A phenylalanine on a helix near the N terminus, flanked by valine and leucine side chains, marked the binding site on the target, a bacterial maltose O-acetyltransferase.

Target sequence: MFKLKGPSVRESVFLALANHLPRSAWADRHRYVFFRLARVGVKGRCTIWGPLTIRPIGCAGNVEIGANCFINTHVRFGVPRDKVIIGDRVLIGPQVMFETASHSLRYVEGVGRGMTTRPITVESEAWIGGGAIITQGVTIGRGAVVAAGAVVTENVDPYTVVGGVPATYIRSVGLPAQKMAQ

Starting minibinder, 68 residues: MLTVIEYENFRVYLYSKGKYLFLFAKRLEHESFKEDVAFAILNKNDDDDYEYFDDFDEAIKEFKKKIS

The two are predicted to dock like this:
Amino acid sequence: MFKLKGPSVRESVFLALANHLPRSAWADRHRYVFFRLARVGVKGRCTIWGPLTIRPIGCAGNVEIGANCFINTHVRFGVPRDKVIIGDRVLIGPQVMFETASHSLRYVEGVGRGMTTRPITVESEAWIGGGAIITQGVTIGRGAVVAAGAVVTENVDPYTVVGGVPATYIRSVGLPAQKMAQ
Amino acid sequence: MLTVIEYENFRVYLYSKGKYLFLFAKRLEHESFKEDVAFAILNKNDDDDYEYFDDFDEAIKEFKKKIS
């Protein structure tokens, strides 16, 4: 049931171009345009240092990124069916992995394990530390912080810090400072 | 100005005129132009002004209009 046709030249070419732009300030500011051309759902200007790995090929449209995000190097997306949806003003550290897929603990001997997928949502203003792994079905709440190297297997409440393997609550960040209406 | 880039099984042609960049890509292992091609027009001064095409005649018509 999966494939009606393979990935288009469009997705293949523009992912390759985005990921092979030189390492310059200009490239980091404009790389998001090439991801858009590859059909990644980038909603506005983002700083993307790249490279990004989006697996499998043909699934670039399963990644959505809001405006004004910063995405560091070597971020990975496993999106064979369900989406990773990232809100606005999200900070993503290097080598963060989003994995929407998993395999069953039960298996049929000599046949294999089944696969499941669930979407991942990163709400606006979250900060995901480098090397973190976000697993299927997780929502990272608004303004939440995921400590570097954490493995997140459960939802993260807004305005909290989590860390560790598996990630657990560390402390509250508190509500953001706001300017009063002027 | 024309720039040619090859990587993997694709060849990419980039042609710049004024503020516009015409991008044409094709798969190297095919002789058929229409089935394995992608085109884009980029505006070097406006990141939100870009357009994708999968048809050469439509792409070149639009590019000529933009650079005229």

Nothing here was measured; all structures and effects on binding came from computational prediction.

That phenylalanine, target F14, lay against binder L23 and Y52. The binder's strands covered a largely nonpolar helical surface, while its loop residues D47 and D48 formed salt bridges with target R45 and R36. Each step made one mutation in the best design so far.

In step 1, L23->I was predicted to strengthen binding greatly and was carried forward. On strand 3, leucine had touched target F14. Isoleucine kept that contact and added target L17, while binder L42 gained target L37. The two side chains are the same size, so the benefit probably came from shape.

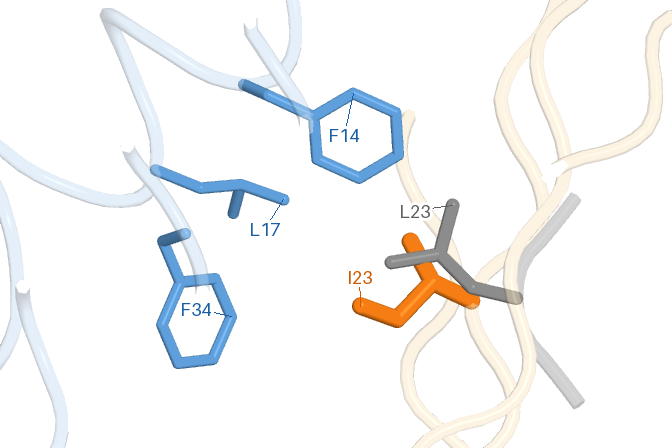
L23->I beside target F14, L17 and F34, with the old side chain gray, the new one orange and target residues blue. Each close-up shows one of several predicted models, with close polar atoms joined by dashes; only those that persist from model to model count as bonds in the text.

Step 2, A40->F, sharply weakened predicted binding. The alanine on strand 4 had rested against target F14 and L37, and with phenylalanine the binder could not be placed reliably. A space that suited a methyl group probably had no room for a ring.

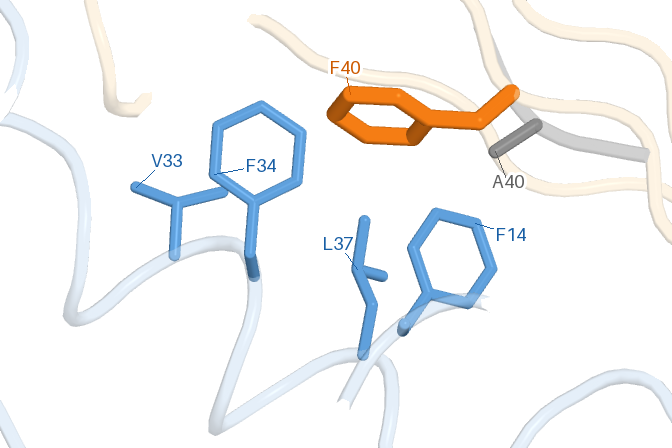
A40->F with target F14, V33, F34 and L37.

A40->W, in step 3, was also predicted to weaken binding severely. The still larger ring again left the binding mode uncertain, consistent with crowding against target F14 and L37. Alanine stayed.

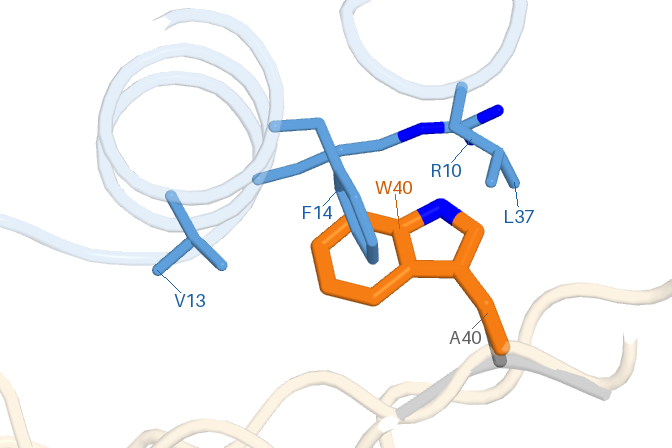
A40->W laid onto the earlier design's pose, with target R10, V13, F14 and L37.

With A38->D in step 4, modelled binding became much weaker. This strand 4 alanine had only grazed target V9, R10, V13 and F14, and the variant gave no trustworthy complex. Stripping water from a carboxylate is costly, and the nearby arginine may have been unable to compensate.

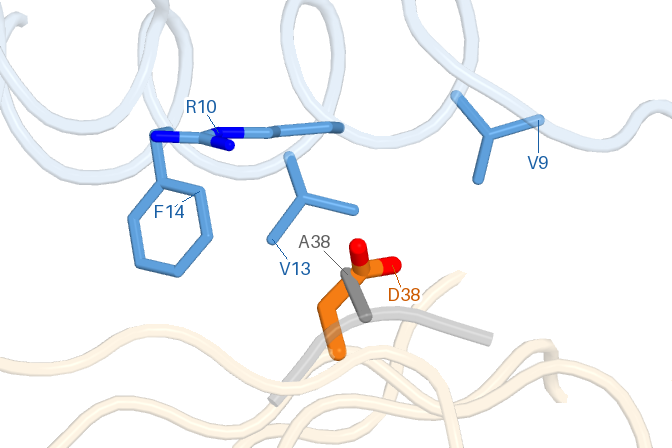
A38->D among target V9, R10, V13 and F14.

Step 5, Y50->D, greatly weakened computed binding. The tyrosine on strand 5 had lain against target R36 and L37; with aspartate, no dependable arrangement emerged. An acid near arginine can look attractive, but this short side chain presumably could not replace the ring's broad packing surface.

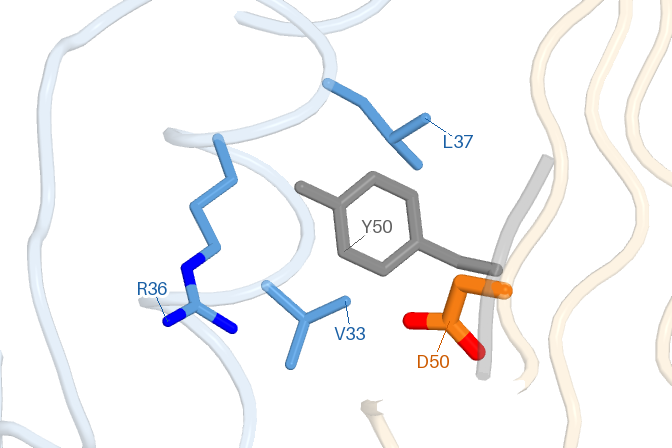
Y50->D laid onto the earlier design's pose, with target V33, R36 and L37.

In step 6, D36->T was predicted to weaken binding and was set aside. The loop aspartate had brushed target K3, L4 and V9, whereas threonine made no consistent contact. Binder V12 also lost target L17, suggesting that this peripheral loop influenced how the sheet sat.

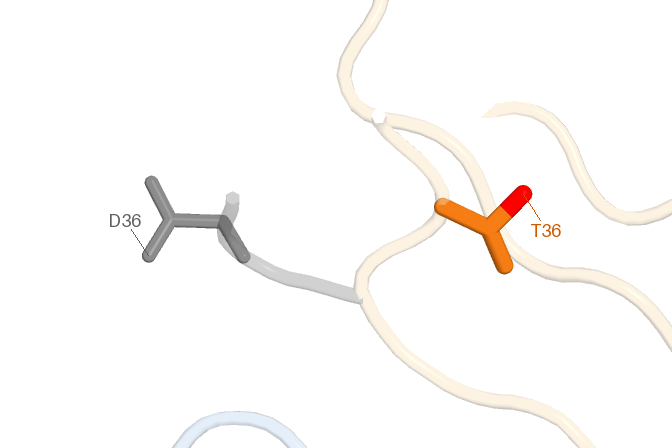
D36->T with the old binder laid onto the new pose and no target residue near enough to draw.

Step 7, D47->P, strengthened predicted binding and joined L23->I in the best design so far. This loop aspartate had hydrogen bonded to target H30 and Y32, touched Y32 and V33, and paired with R45. Proline simply nestled against target H30 and Y32. Elsewhere, binder R27 gained a hydrogen bond to the backbone of target P7 and contact with V9, while binder V12 exchanged target L17 for V13. Proline restricts the backbone and may have seated the binder well enough to outweigh the lost polar bonds.

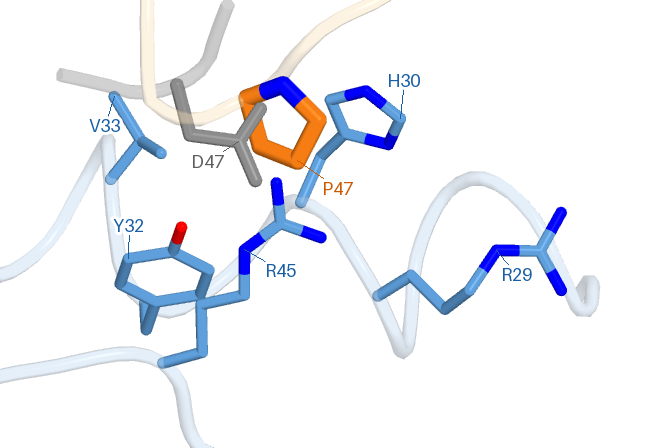
D47->P with target R29, H30, Y32, V33 and R45.

Binding was predicted to weaken with D36->L in step 8. By then the aspartate touched target V9 and hydrogen bonded to its backbone, which a leucine side chain cannot do. Leucine found no lasting partner, and the binder shifted. Its V37 and A38 gained target V9 and V13, respectively, but its R27 lost target P7 and V9, and its V12 lost target V13.

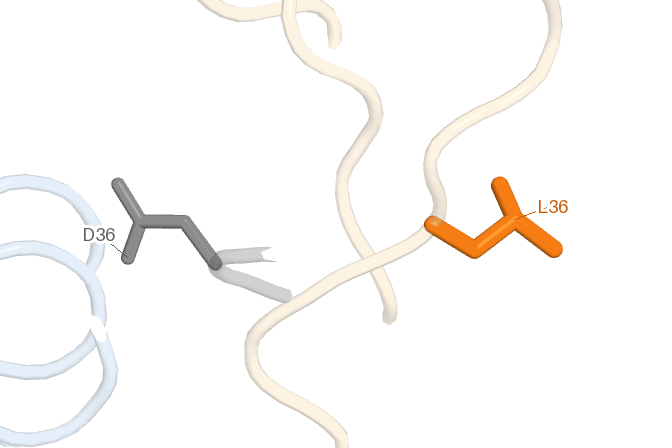
D36->L with the old binder laid onto the new pose and no target residue within drawing range.

Step 9, A25->I, weakened modelled binding substantially. Alanine on strand 3 had touched target V13, and isoleucine reached F14 as well. However, binder V12 lost target V13, binder I23 lost target L17, and binder R27 lost its bond to target P7. The added bulk apparently propped the neighboring surfaces apart.

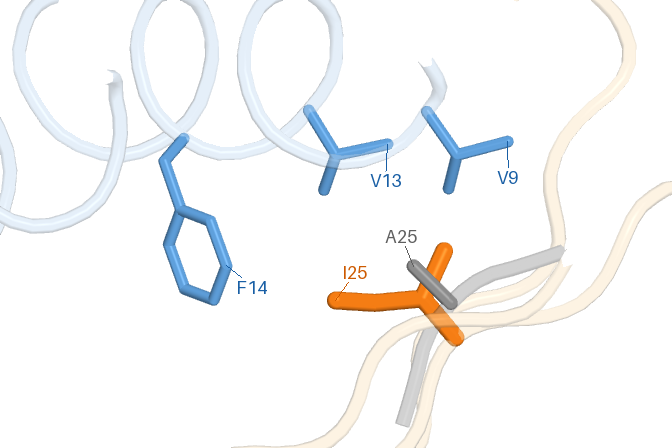
A25->I against target V9, V13 and F14.

A25->W, in step 10, likewise brought a large predicted weakening. Where alanine had fitted against target V13, tryptophan left the complex without a reliable structure. Both replacements pointed to limited room, and alanine was retained.

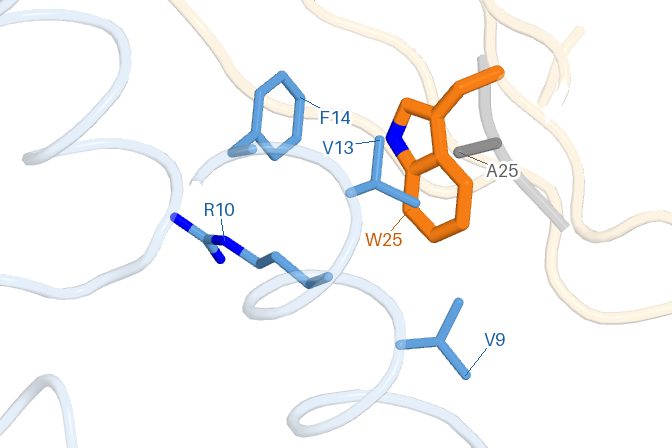
A25->W with target V9, R10, V13 and F14.

In step 11, P47->I left predicted binding about the same, so proline stayed. Proline had contacted target H30 and Y32; isoleucine covered W26, H30, V33 and F34, and binder A38 gained target V9. In exchange, hydrogen bonds from the binder's K44 backbone to target W26 and from binder Y50 to target R36 disappeared, as did packing between binder D48 and target R45. The gains and losses seemed to cancel.

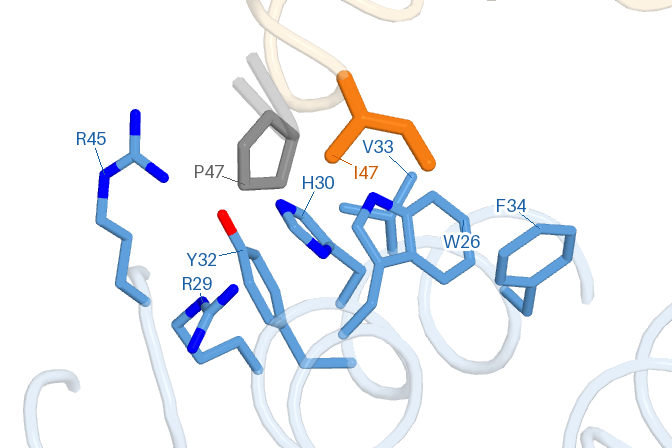
P47->I with nearby target residues including W26, H30, Y32, V33 and F34.

Step 12, Y50->Q, was predicted to weaken binding greatly. Glutamine preserved tyrosine's hydrogen bond to target R36 and its contacts with R36 and L37, but missed V33. The binder moved: its Y7 gained target V13, its F10 lost target V9 and S12, and its V12 lost target V13. Binder R27 also approached target K3, another positive charge. Keeping the hydrogen bond was evidently not enough.

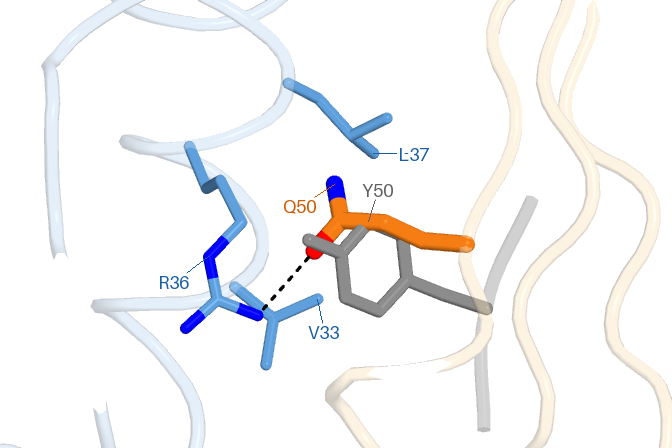
Y50->Q beside target V33, R36 and L37.

D36->Y weakened computed binding in step 13. Tyrosine gave up the aspartate's hold on target V9 and found no stable substitute, with the same gains and losses elsewhere as leucine. None of the replacements here had stayed engaged with the target, which may explain their shared outcome.

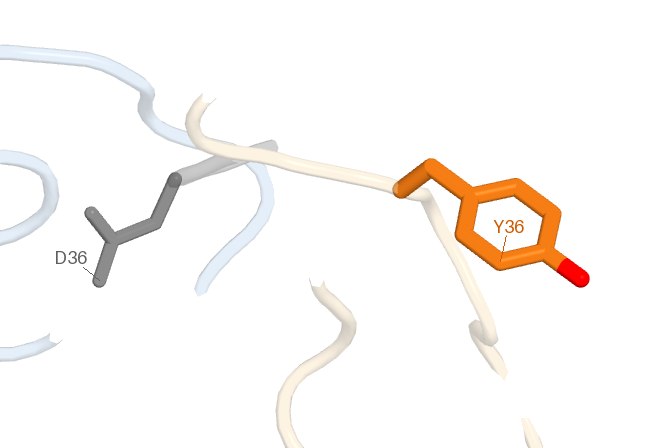
D36->Y with the old binder laid onto the new pose and no target residue close enough to show.

With Y50->I in step 14, predicted binding weakened steeply. Isoleucine retained target V33 but lost R36 and L37, and binder D48 stopped packing against target R45. Taken with aspartate and glutamine, this suggested that the position needed tyrosine's reach across target V33, R36 and L37 together.

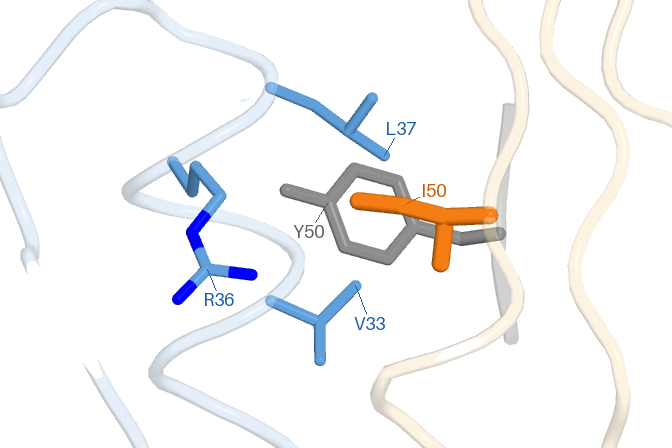
Y50->I beside target V33, R36 and L37.

Step 15, V37->G, was predicted to strengthen binding and was kept. The loop valine had made no persistent contact, and glycine merely skimmed target V9. Binder A38 gained packing against that target valine, while binder D36 lost its hydrogen bond to it. These contacts did not clearly explain the gain; glycine's backbone freedom may have let the loop settle.

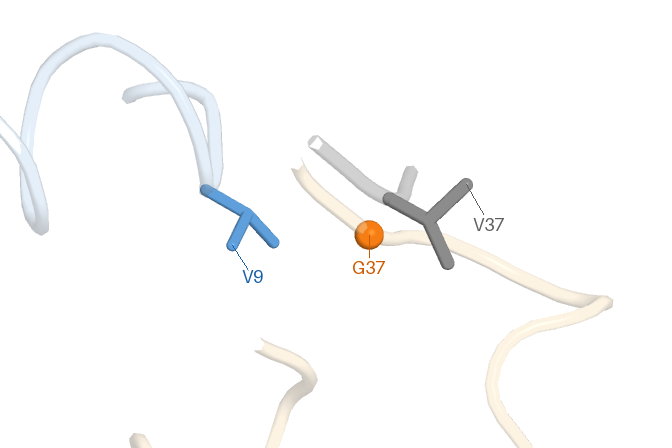
V37->G near target V9.

The best design overall was L23->I + V37->G + D47->P, with a confidently modelled interface and much stronger predicted binding than the start.

Final sequence: MLTVIEYENFRVYLYSKGKYLFIFAKRLEHESFKEDGAFAILNKNDPDDYEYFDDFDEAIKEFKKKIS

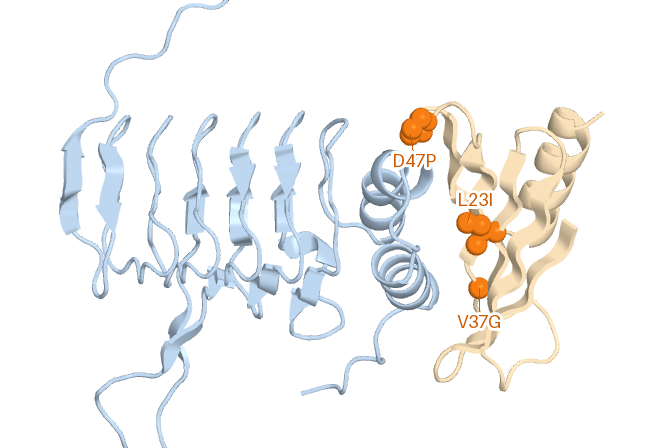
The final complex, with the target pale blue, the binder pale orange and the side chains that differ from the start as orange spheres.

Against this target, the predictions favored a closely fitting nonpolar sheet. Isoleucine at binder position 23 met target F14, L17 and F34, while small alanines at binder positions 25, 38 and 40 appeared to let the helices approach. Aromatic residues framed them: binder Y50 spanned target V33, R36 and L37, and binder Y7, F10 and Y52 added packing, although those three were never varied.

In the binder's loops, the predictions favored aspartate at 36 and glycine at 37 beside target V9, and proline or isoleucine at 47 beside target H30. They argued against bulk at binder positions 25 and 40, a negative charge at 38, and giving up binder D36 or Y50 for any of the side chains tried.